# A minibinder against a BolA family regulator

The starting design is a 94-residue minibinder that rests its third and fourth helices on a BolA family transcriptional regulator from Pseudomonadota. All structures and binding effects here are computed, and none was measured.

Target sequence: MTDTDEYARLIEAHIPGAEANVAGESGKYEATVISDAFEGENLLRKHRMVYAALDPHIKSGAIHALSIRAYTPTEWAEVGGEA

Starting design: PERYKSLLRRMREMYGKPKTREEAFRVLDAFLKEQLKEAKREGLSKDDIQVIIEMLEEAPKLETIEEIKDLYRMAIIFLHGNIVLLKKERAANQ

Structure prediction before any mutation:
């Protein structure tokens, strides 16, 4: 299991119904997360939900750069994603 | 790596110097305002700029020095991640 696979599973376990893809290496990662749980949330709240899932790795320094793209399924379809 | 070392130095300022909630808020607020200007100059996405705006709106509502330090840590990691991604995108377009 790679670090990115572990991070994706942590996000999916923390955020109900989420589909997560994590890419990157060496402490620098990008996460794309799709979940109905984001409905009604502003962007900062969506980011906080992902940060909470990865908190131990953020606090340890294993993750020190993180780009997040968090969407509801409707928002994901609007940016050209296929549902 | 030069951007990350600068951001890490800014993080040490937050954890080492402010002794009160008010002092910590002033450091965070000044940092976020500076970074908002920088984000627009560097061409970060509208969504990424909006995250910084939302952090600026959230910061005065935080009640404890620990909450402010937590938001500052998150801002550092967020900014570093988006600057790294932006650099990768620009390199790929050369």

Binder helix 3 covers the target's helical Leu43 and Leu44. Helix 4 runs past target Tyr51 and Ile58 to the strand holding Ala65 and Leu66. Each variant mutates the incumbent, the best binder so far.

## Helix 4 along the target's strands

The first variant has asparagine in place of Gly81, which grazes target residues 65–67, and arginine in place of Lys88, which grazes target Glu30. Predicted affinity falls sharply. Asn81 presses on the strand, and binder Ile77 loses its backbone hydrogen bond with target Leu66, suggesting that added bulk pushes the helix away.

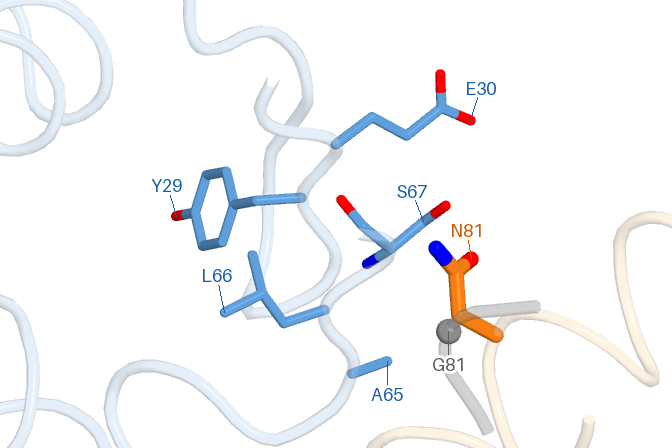
Asparagine in place of Gly81 near target Ala65, Leu66 and Ser67, with the old side chain gray, the new orange and the target blue. Throughout, dashed lines are the polar contacts of just the one model drawn; the text follows the consensus of the predictions, so the two can differ.

Next come isoleucine in place of Arg73, which touches target Ile58, and glutamate in place of Ile77, nestled among target Tyr51, Ile58 and residues 64–66. The pair is predicted to impair binding. Glu77 hydrogen-bonds to the target's Ala65 backbone, but its charge may suit this largely nonpolar site poorly, and Ile73 makes only glancing contact.

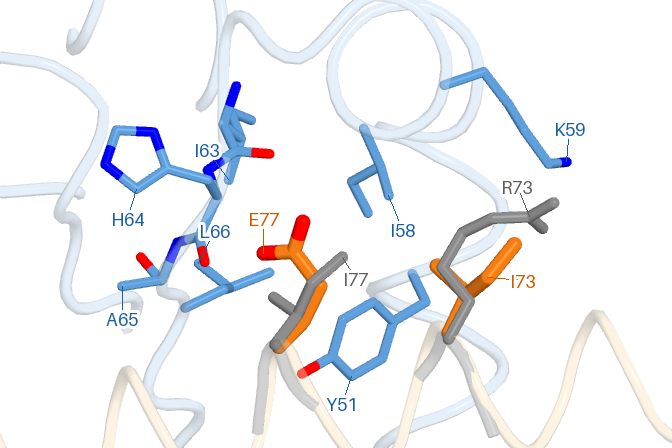
Isoleucine in place of Arg73 and glutamate in place of Ile77, near target Tyr51, Ile58 and Leu66.

## The flanks and center of the interface

Tyrosine in place of Glu58, beside target Leu44, accompanies tyrosine in place of Val84, beside target Lys28. Predicted affinity rises, and this becomes the incumbent. Both rings keep those contacts, and Tyr58 also packs against and hydrogen-bonds to target Arg48. Broader coverage probably helps, though neither mutation is isolated.

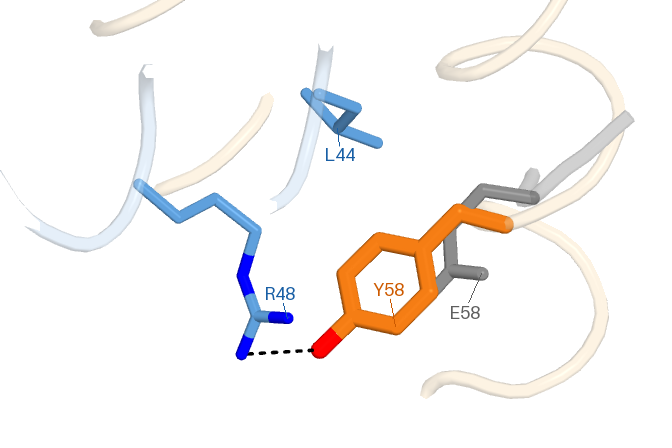
Tyrosine in place of Glu58, beside target Leu44 and Arg48.

Binder Glu54 lies against target residues 42–44 and hydrogen-bonds to the Leu43 and Leu44 backbone, while binder Asn82 bonds to target Ser67 and Arg69. A variant puts arginine in place of Glu54, leucine in place of Ile77 and proline in place of Asn82. It comes out far behind in the prediction, with no reliable bound arrangement. Charge reversal and a proline within a helix are both plausible causes.

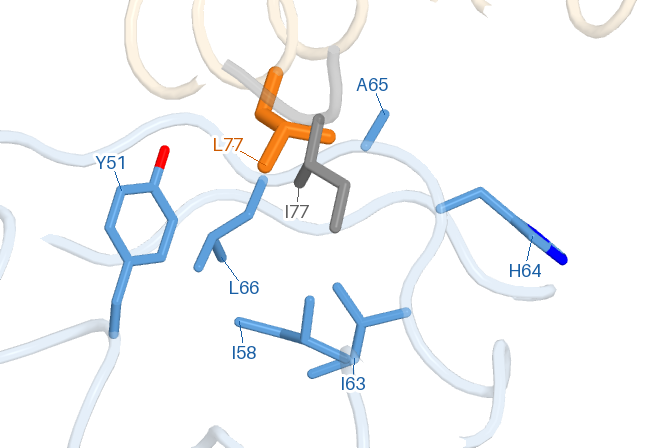
Leucine in place of Ile77, with target Tyr51, Ile58 and Leu66.

Tyrosine in place of Asp47, which touches target Leu43, joins glycine in place of Glu54 and tyrosine in place of Phe78, which touches target His47. The variant underperforms in silico. Both tyrosines find additional partners, with Tyr47 hydrogen-bonding to target His47 and Ala70, but losing Glu54's bonds may outweigh those gains.

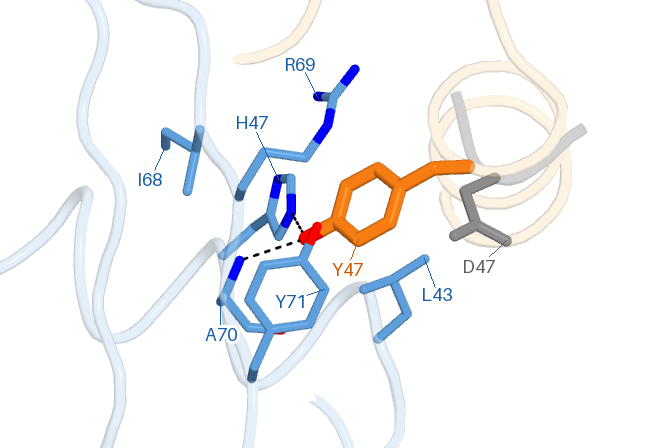
Tyrosine in place of Asp47, near target Leu43, His47 and Ala70.

Another variant has phenylalanine in place of Tyr72, which lacks steady target contact, valine in place of the central Ile77, and aspartate in place of His80, which bonds to the target's His64 backbone. Predicted binding is stronger, and all three mutations are carried forward. Val77 keeps the Leu66 backbone bond but leaves target Ile58, while Asp80 simply rests on target Ala65. These contacts do not explain the gain.

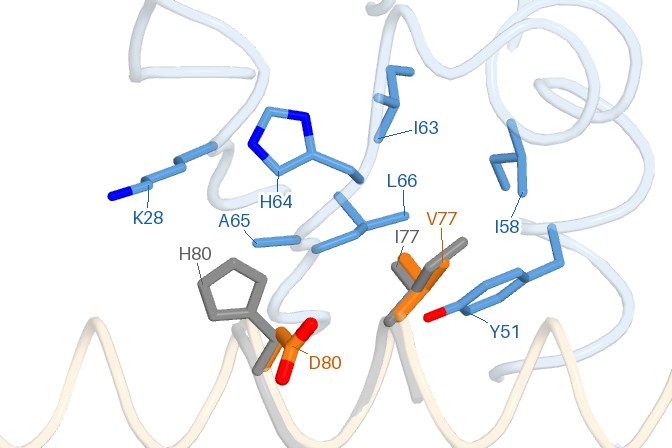
Valine in place of Ile77 and aspartate in place of His80, near target Tyr51, His64 and Ala65.

## Around the target's Leu43 and Leu44 helix

Lysine in place of the backbone-binding Glu54 is paired with glycine in place of Leu85, which touches target Glu30. Predicted affinity falls steeply. Lys54 retains only target Leu44, and Gly85 has no steady partner. Exposed backbone amides at the start of a target helix would favor glutamate over lysine, and glycine may also loosen helix 4.

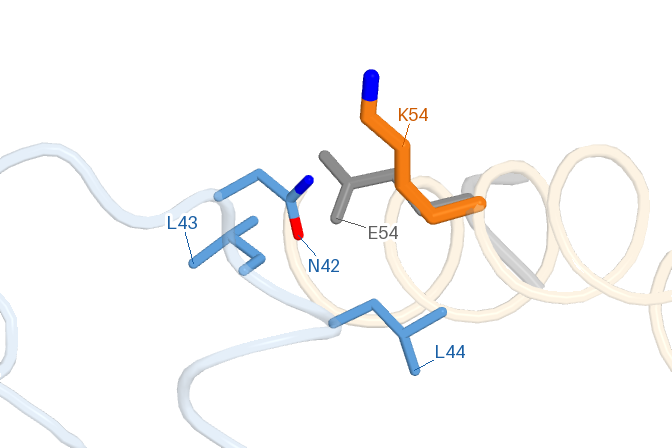
Lysine in place of Glu54, beside target Asn42, Leu43 and Leu44.

Binder Met74 lies among target Leu44, His47, Arg48 and Tyr51. With tryptophan in place of Met74 and alanine in place of the strand-facing Gly81, the design comes out behind in the prediction. Trp74 bonds to target Asp55 and Ala81 meets the strand, but binder Val77 and Phe78 lose contacts with target Tyr51. Either larger side chain could be displacing helix 4.

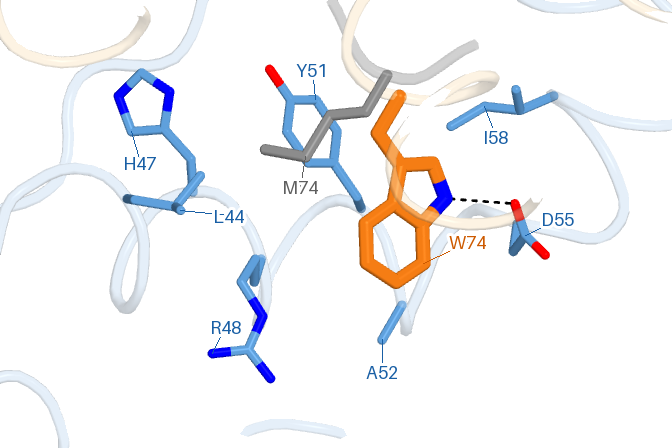
Tryptophan in place of Met74, near target Arg48, Tyr51 and Asp55.

Proline in place of Val51, which touches target Leu43, comes with phenylalanine in place of Tyr58, the partner of target Arg48. Predicted binding is much weaker. Phe58 preserves the packing without the hydrogen bond. Pro51 still reaches the target but may distort helix 3, since binder Asp47 loses its contact.

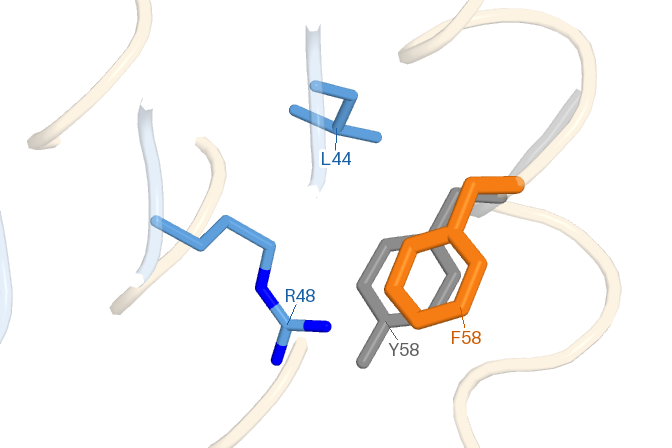
Phenylalanine in place of Tyr58, beside target Leu44 and Arg48.

Two neighbors of target Leu43 change next, with leucine in place of Val51 and aspartate in place of Glu54. The variant underperforms in silico. Leu51 touches more of the target, but Asp54 makes neither backbone bond, probably because it is one carbon shorter.

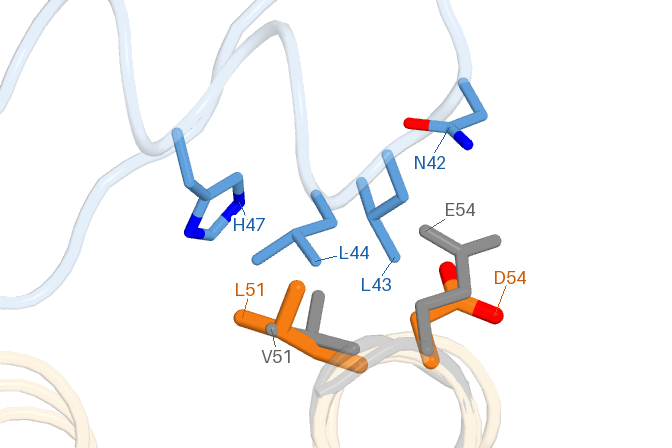
Leucine in place of Val51 and aspartate in place of Glu54, near target Leu43, Leu44 and His47.

## Contacts with the target's backbone

Alanine in place of Val77 and histidine in place of Asp80 alter two residues resting on target Ala65. Predicted affinity falls. His80 still touches Ala65, and Ala77 keeps the backbone bond but no longer packs against target residues 64–66. Alanine may be too small for this site.

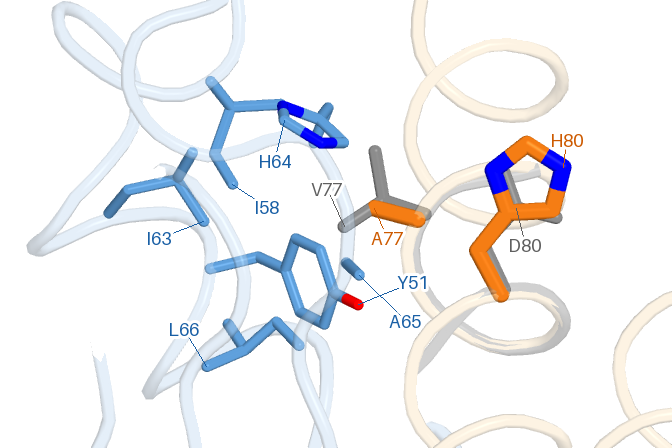
Alanine in place of Val77 and histidine in place of Asp80, near target Tyr51, Ala65 and Leu66.

Aspartate in place of Glu54 returns, now with methionine in place of Arg73, which lies against target Ile58 and Lys59. Predicted binding is weaker. Met73 keeps both contacts, whereas Asp54 bonds only to target Leu44, again suggesting insufficient reach.

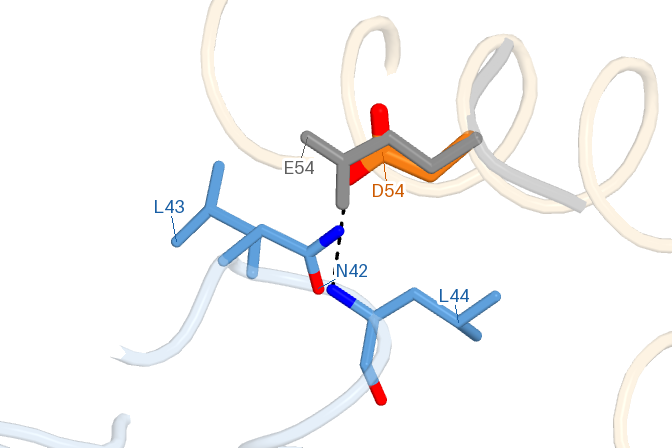
Aspartate in place of Glu54, beside target Asn42, Leu43 and Leu44.

Over target Ala65, asparagine in place of Asp80 joins glutamate in place of Gly81. The pair is predicted to impair binding severely. Asn80 gains a bond to the target's His64 backbone, but Glu81 presses against the strand and binder Asn82 loses its packing with target Ser67. Crowding at position 81 is a likely cause.

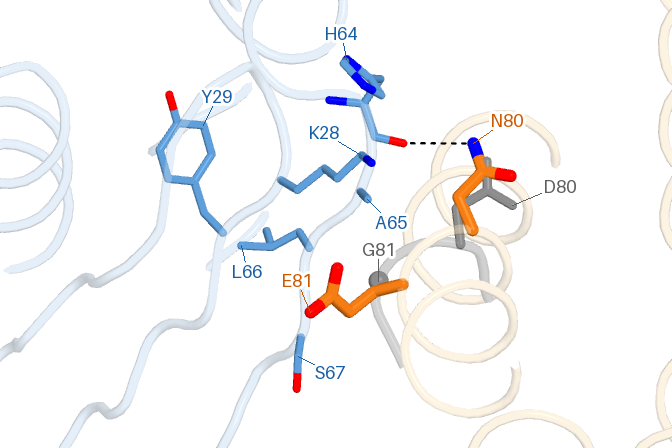
Asparagine in place of Asp80 and glutamate in place of Gly81, near target His64, Ala65 and Ser67.

## The surface around target Arg48

Glutamate in place of Gln50, beside target Leu43, accompanies glutamine in place of Met74, which spans target Leu44 to Tyr51. Predicted affinity is about unchanged, and the incumbent stays. Glu50 keeps its contact. Gln74 packs less widely but takes over from Tyr58 in hydrogen-bonding to target Arg48, so gains and losses may cancel.

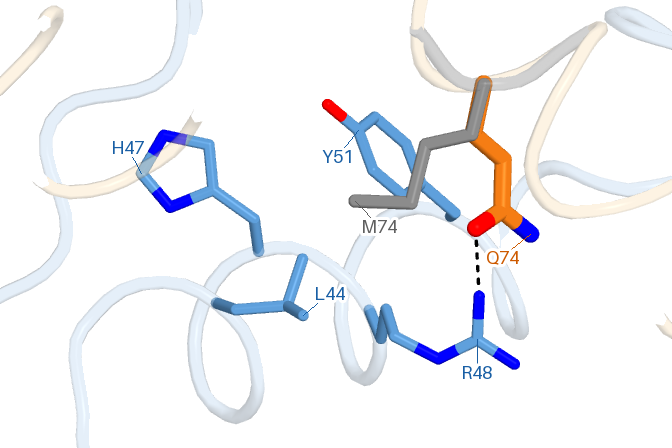
Glutamine in place of Met74, near target Arg48 and Tyr51.

Three residues touching target Leu44 change together: valine in place of Glu54, tryptophan in place of Tyr58 and valine in place of Met74. The variant comes out far behind in the prediction. The hydrogen bonds from positions 54 and 58 vanish, and Val74 reaches only target Tyr51. These losses probably add up.

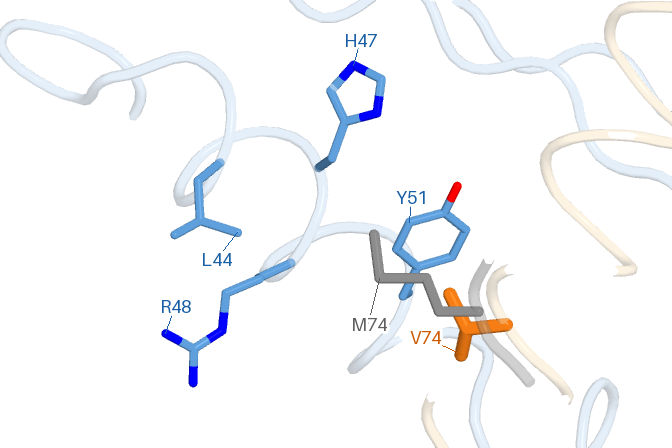
Valine in place of Met74, near target Leu44, Arg48 and Tyr51.

Phenylalanine in place of Met55 and glutamine in place of Tyr58, both on target Leu44, come with methionine in place of Arg73, on target Ile58 and Lys59. Predicted affinity falls sharply. Phe55 adds no partner, Gln58 misses target Arg48, and Met73 only skims Ile58. Reduced coverage may account for the drop.

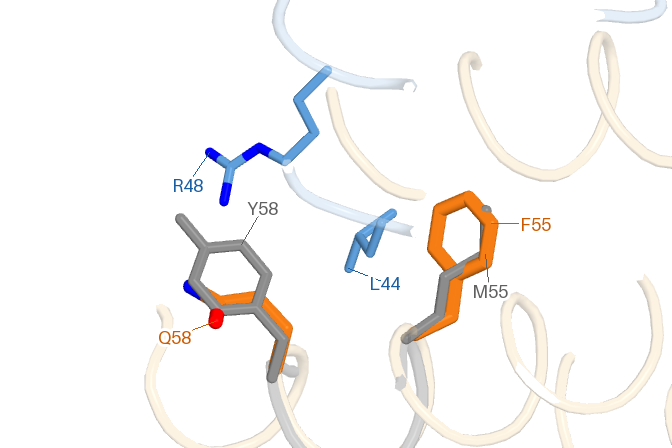
Phenylalanine in place of Met55 and glutamine in place of Tyr58, beside target Leu44 and Arg48.

Glutamate in place of Tyr58, glycine in place of Asp80 and phenylalanine in place of Tyr84 change the partners of target Arg48, Ala65 and Lys28, respectively. Predicted binding is far weaker. Phe84 holds its contact, but Glu58 misses Arg48 and binder Asn82 leaves target Ser67. Lost ring packing and a more flexible helix 4 may both contribute.

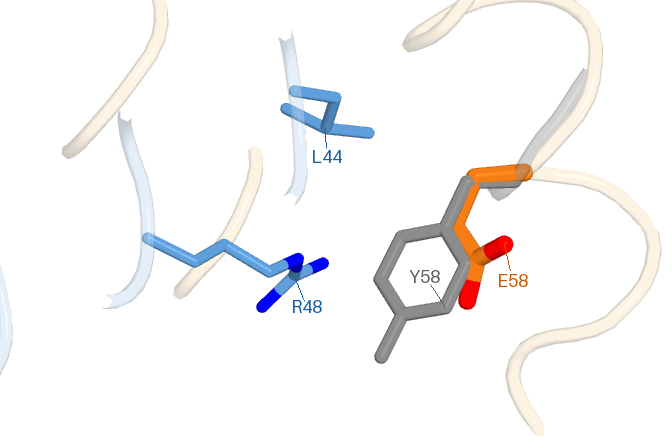
Glutamate in place of Tyr58, beside target Leu44 and Arg48.

## The binding face of helix 4

Leucine in place of Arg73, valine in place of Gly81 and leucine in place of Tyr84 alter contacts with target Ile58, the Ala65 strand and Lys28, respectively. The variant greatly underperforms in silico. Leu73 keeps its partners and Val81 meets the strand, yet binder positions 80, 82 and 84 lose contacts, as though valine were wedging the helix away.

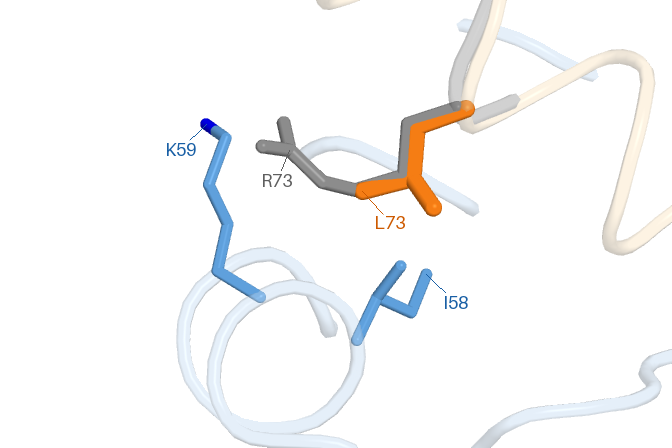
Leucine in place of Arg73, beside target Ile58 and Lys59.

Phenylalanine in place of Met55, on target Leu44, joins proline in place of Val77 and asparagine in place of Gly81, both facing the target strand. Predicted affinity falls steeply, and the binder cannot be placed with confidence. Proline may disrupt helix 4 while asparagine crowds the strand.

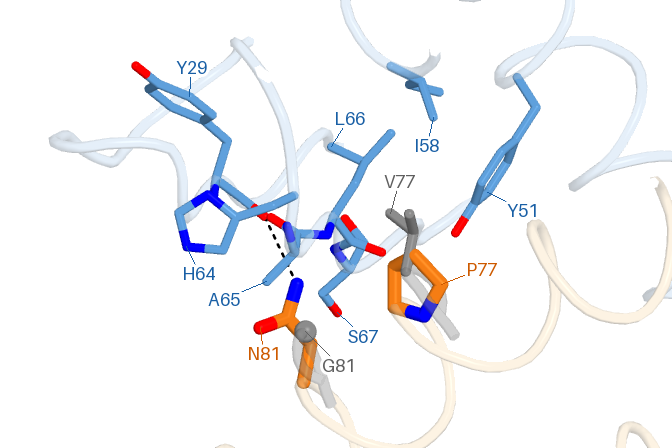
Proline in place of Val77 and asparagine in place of Gly81, with target Tyr51, Ala65 and Leu66.

## The whole interface

The best design in the prediction differs from the start by Tyr58, Phe72, Val77, Asp80 and Tyr84.

Final design: PERYKSLLRRMREMYGKPKTREEAFRVLDAFLKEQLKEAKREGLSKDDIQVIIEMLEYAPKLETIEEIKDLFRMAIVFLDGNIYLLKKERAANQ

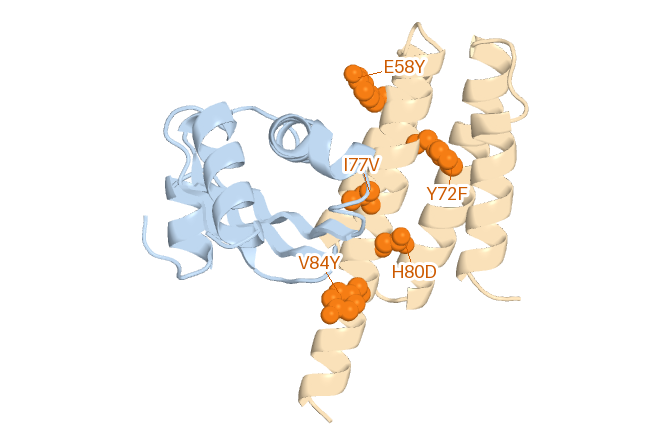
The final complex, with the target pale blue, the binder pale orange and side chains that differ from the start as orange spheres.

Because the mutations come in groups, preferences at single positions remain inferences. On binder helix 3, the predictions favor glutamate at 54, with the charge and length to bond to the target's Leu43 and Leu44 backbone, and tyrosine at 58 to cover target Leu44 and Arg48.

On helix 4, they favor a compact, branched hydrophobic residue at 77, bonded through its backbone to target Leu66, and glycine at 81, where the strand comes close. Binder Asn82 against target Ser67 and Tyr84 against target Lys28 extend this face. Position 74 appears to suit a flexible, unbranched side chain such as methionine or glutamine. The predictions argue against proline in either helix, bulk at 81, and a shorter or positive side chain at 54.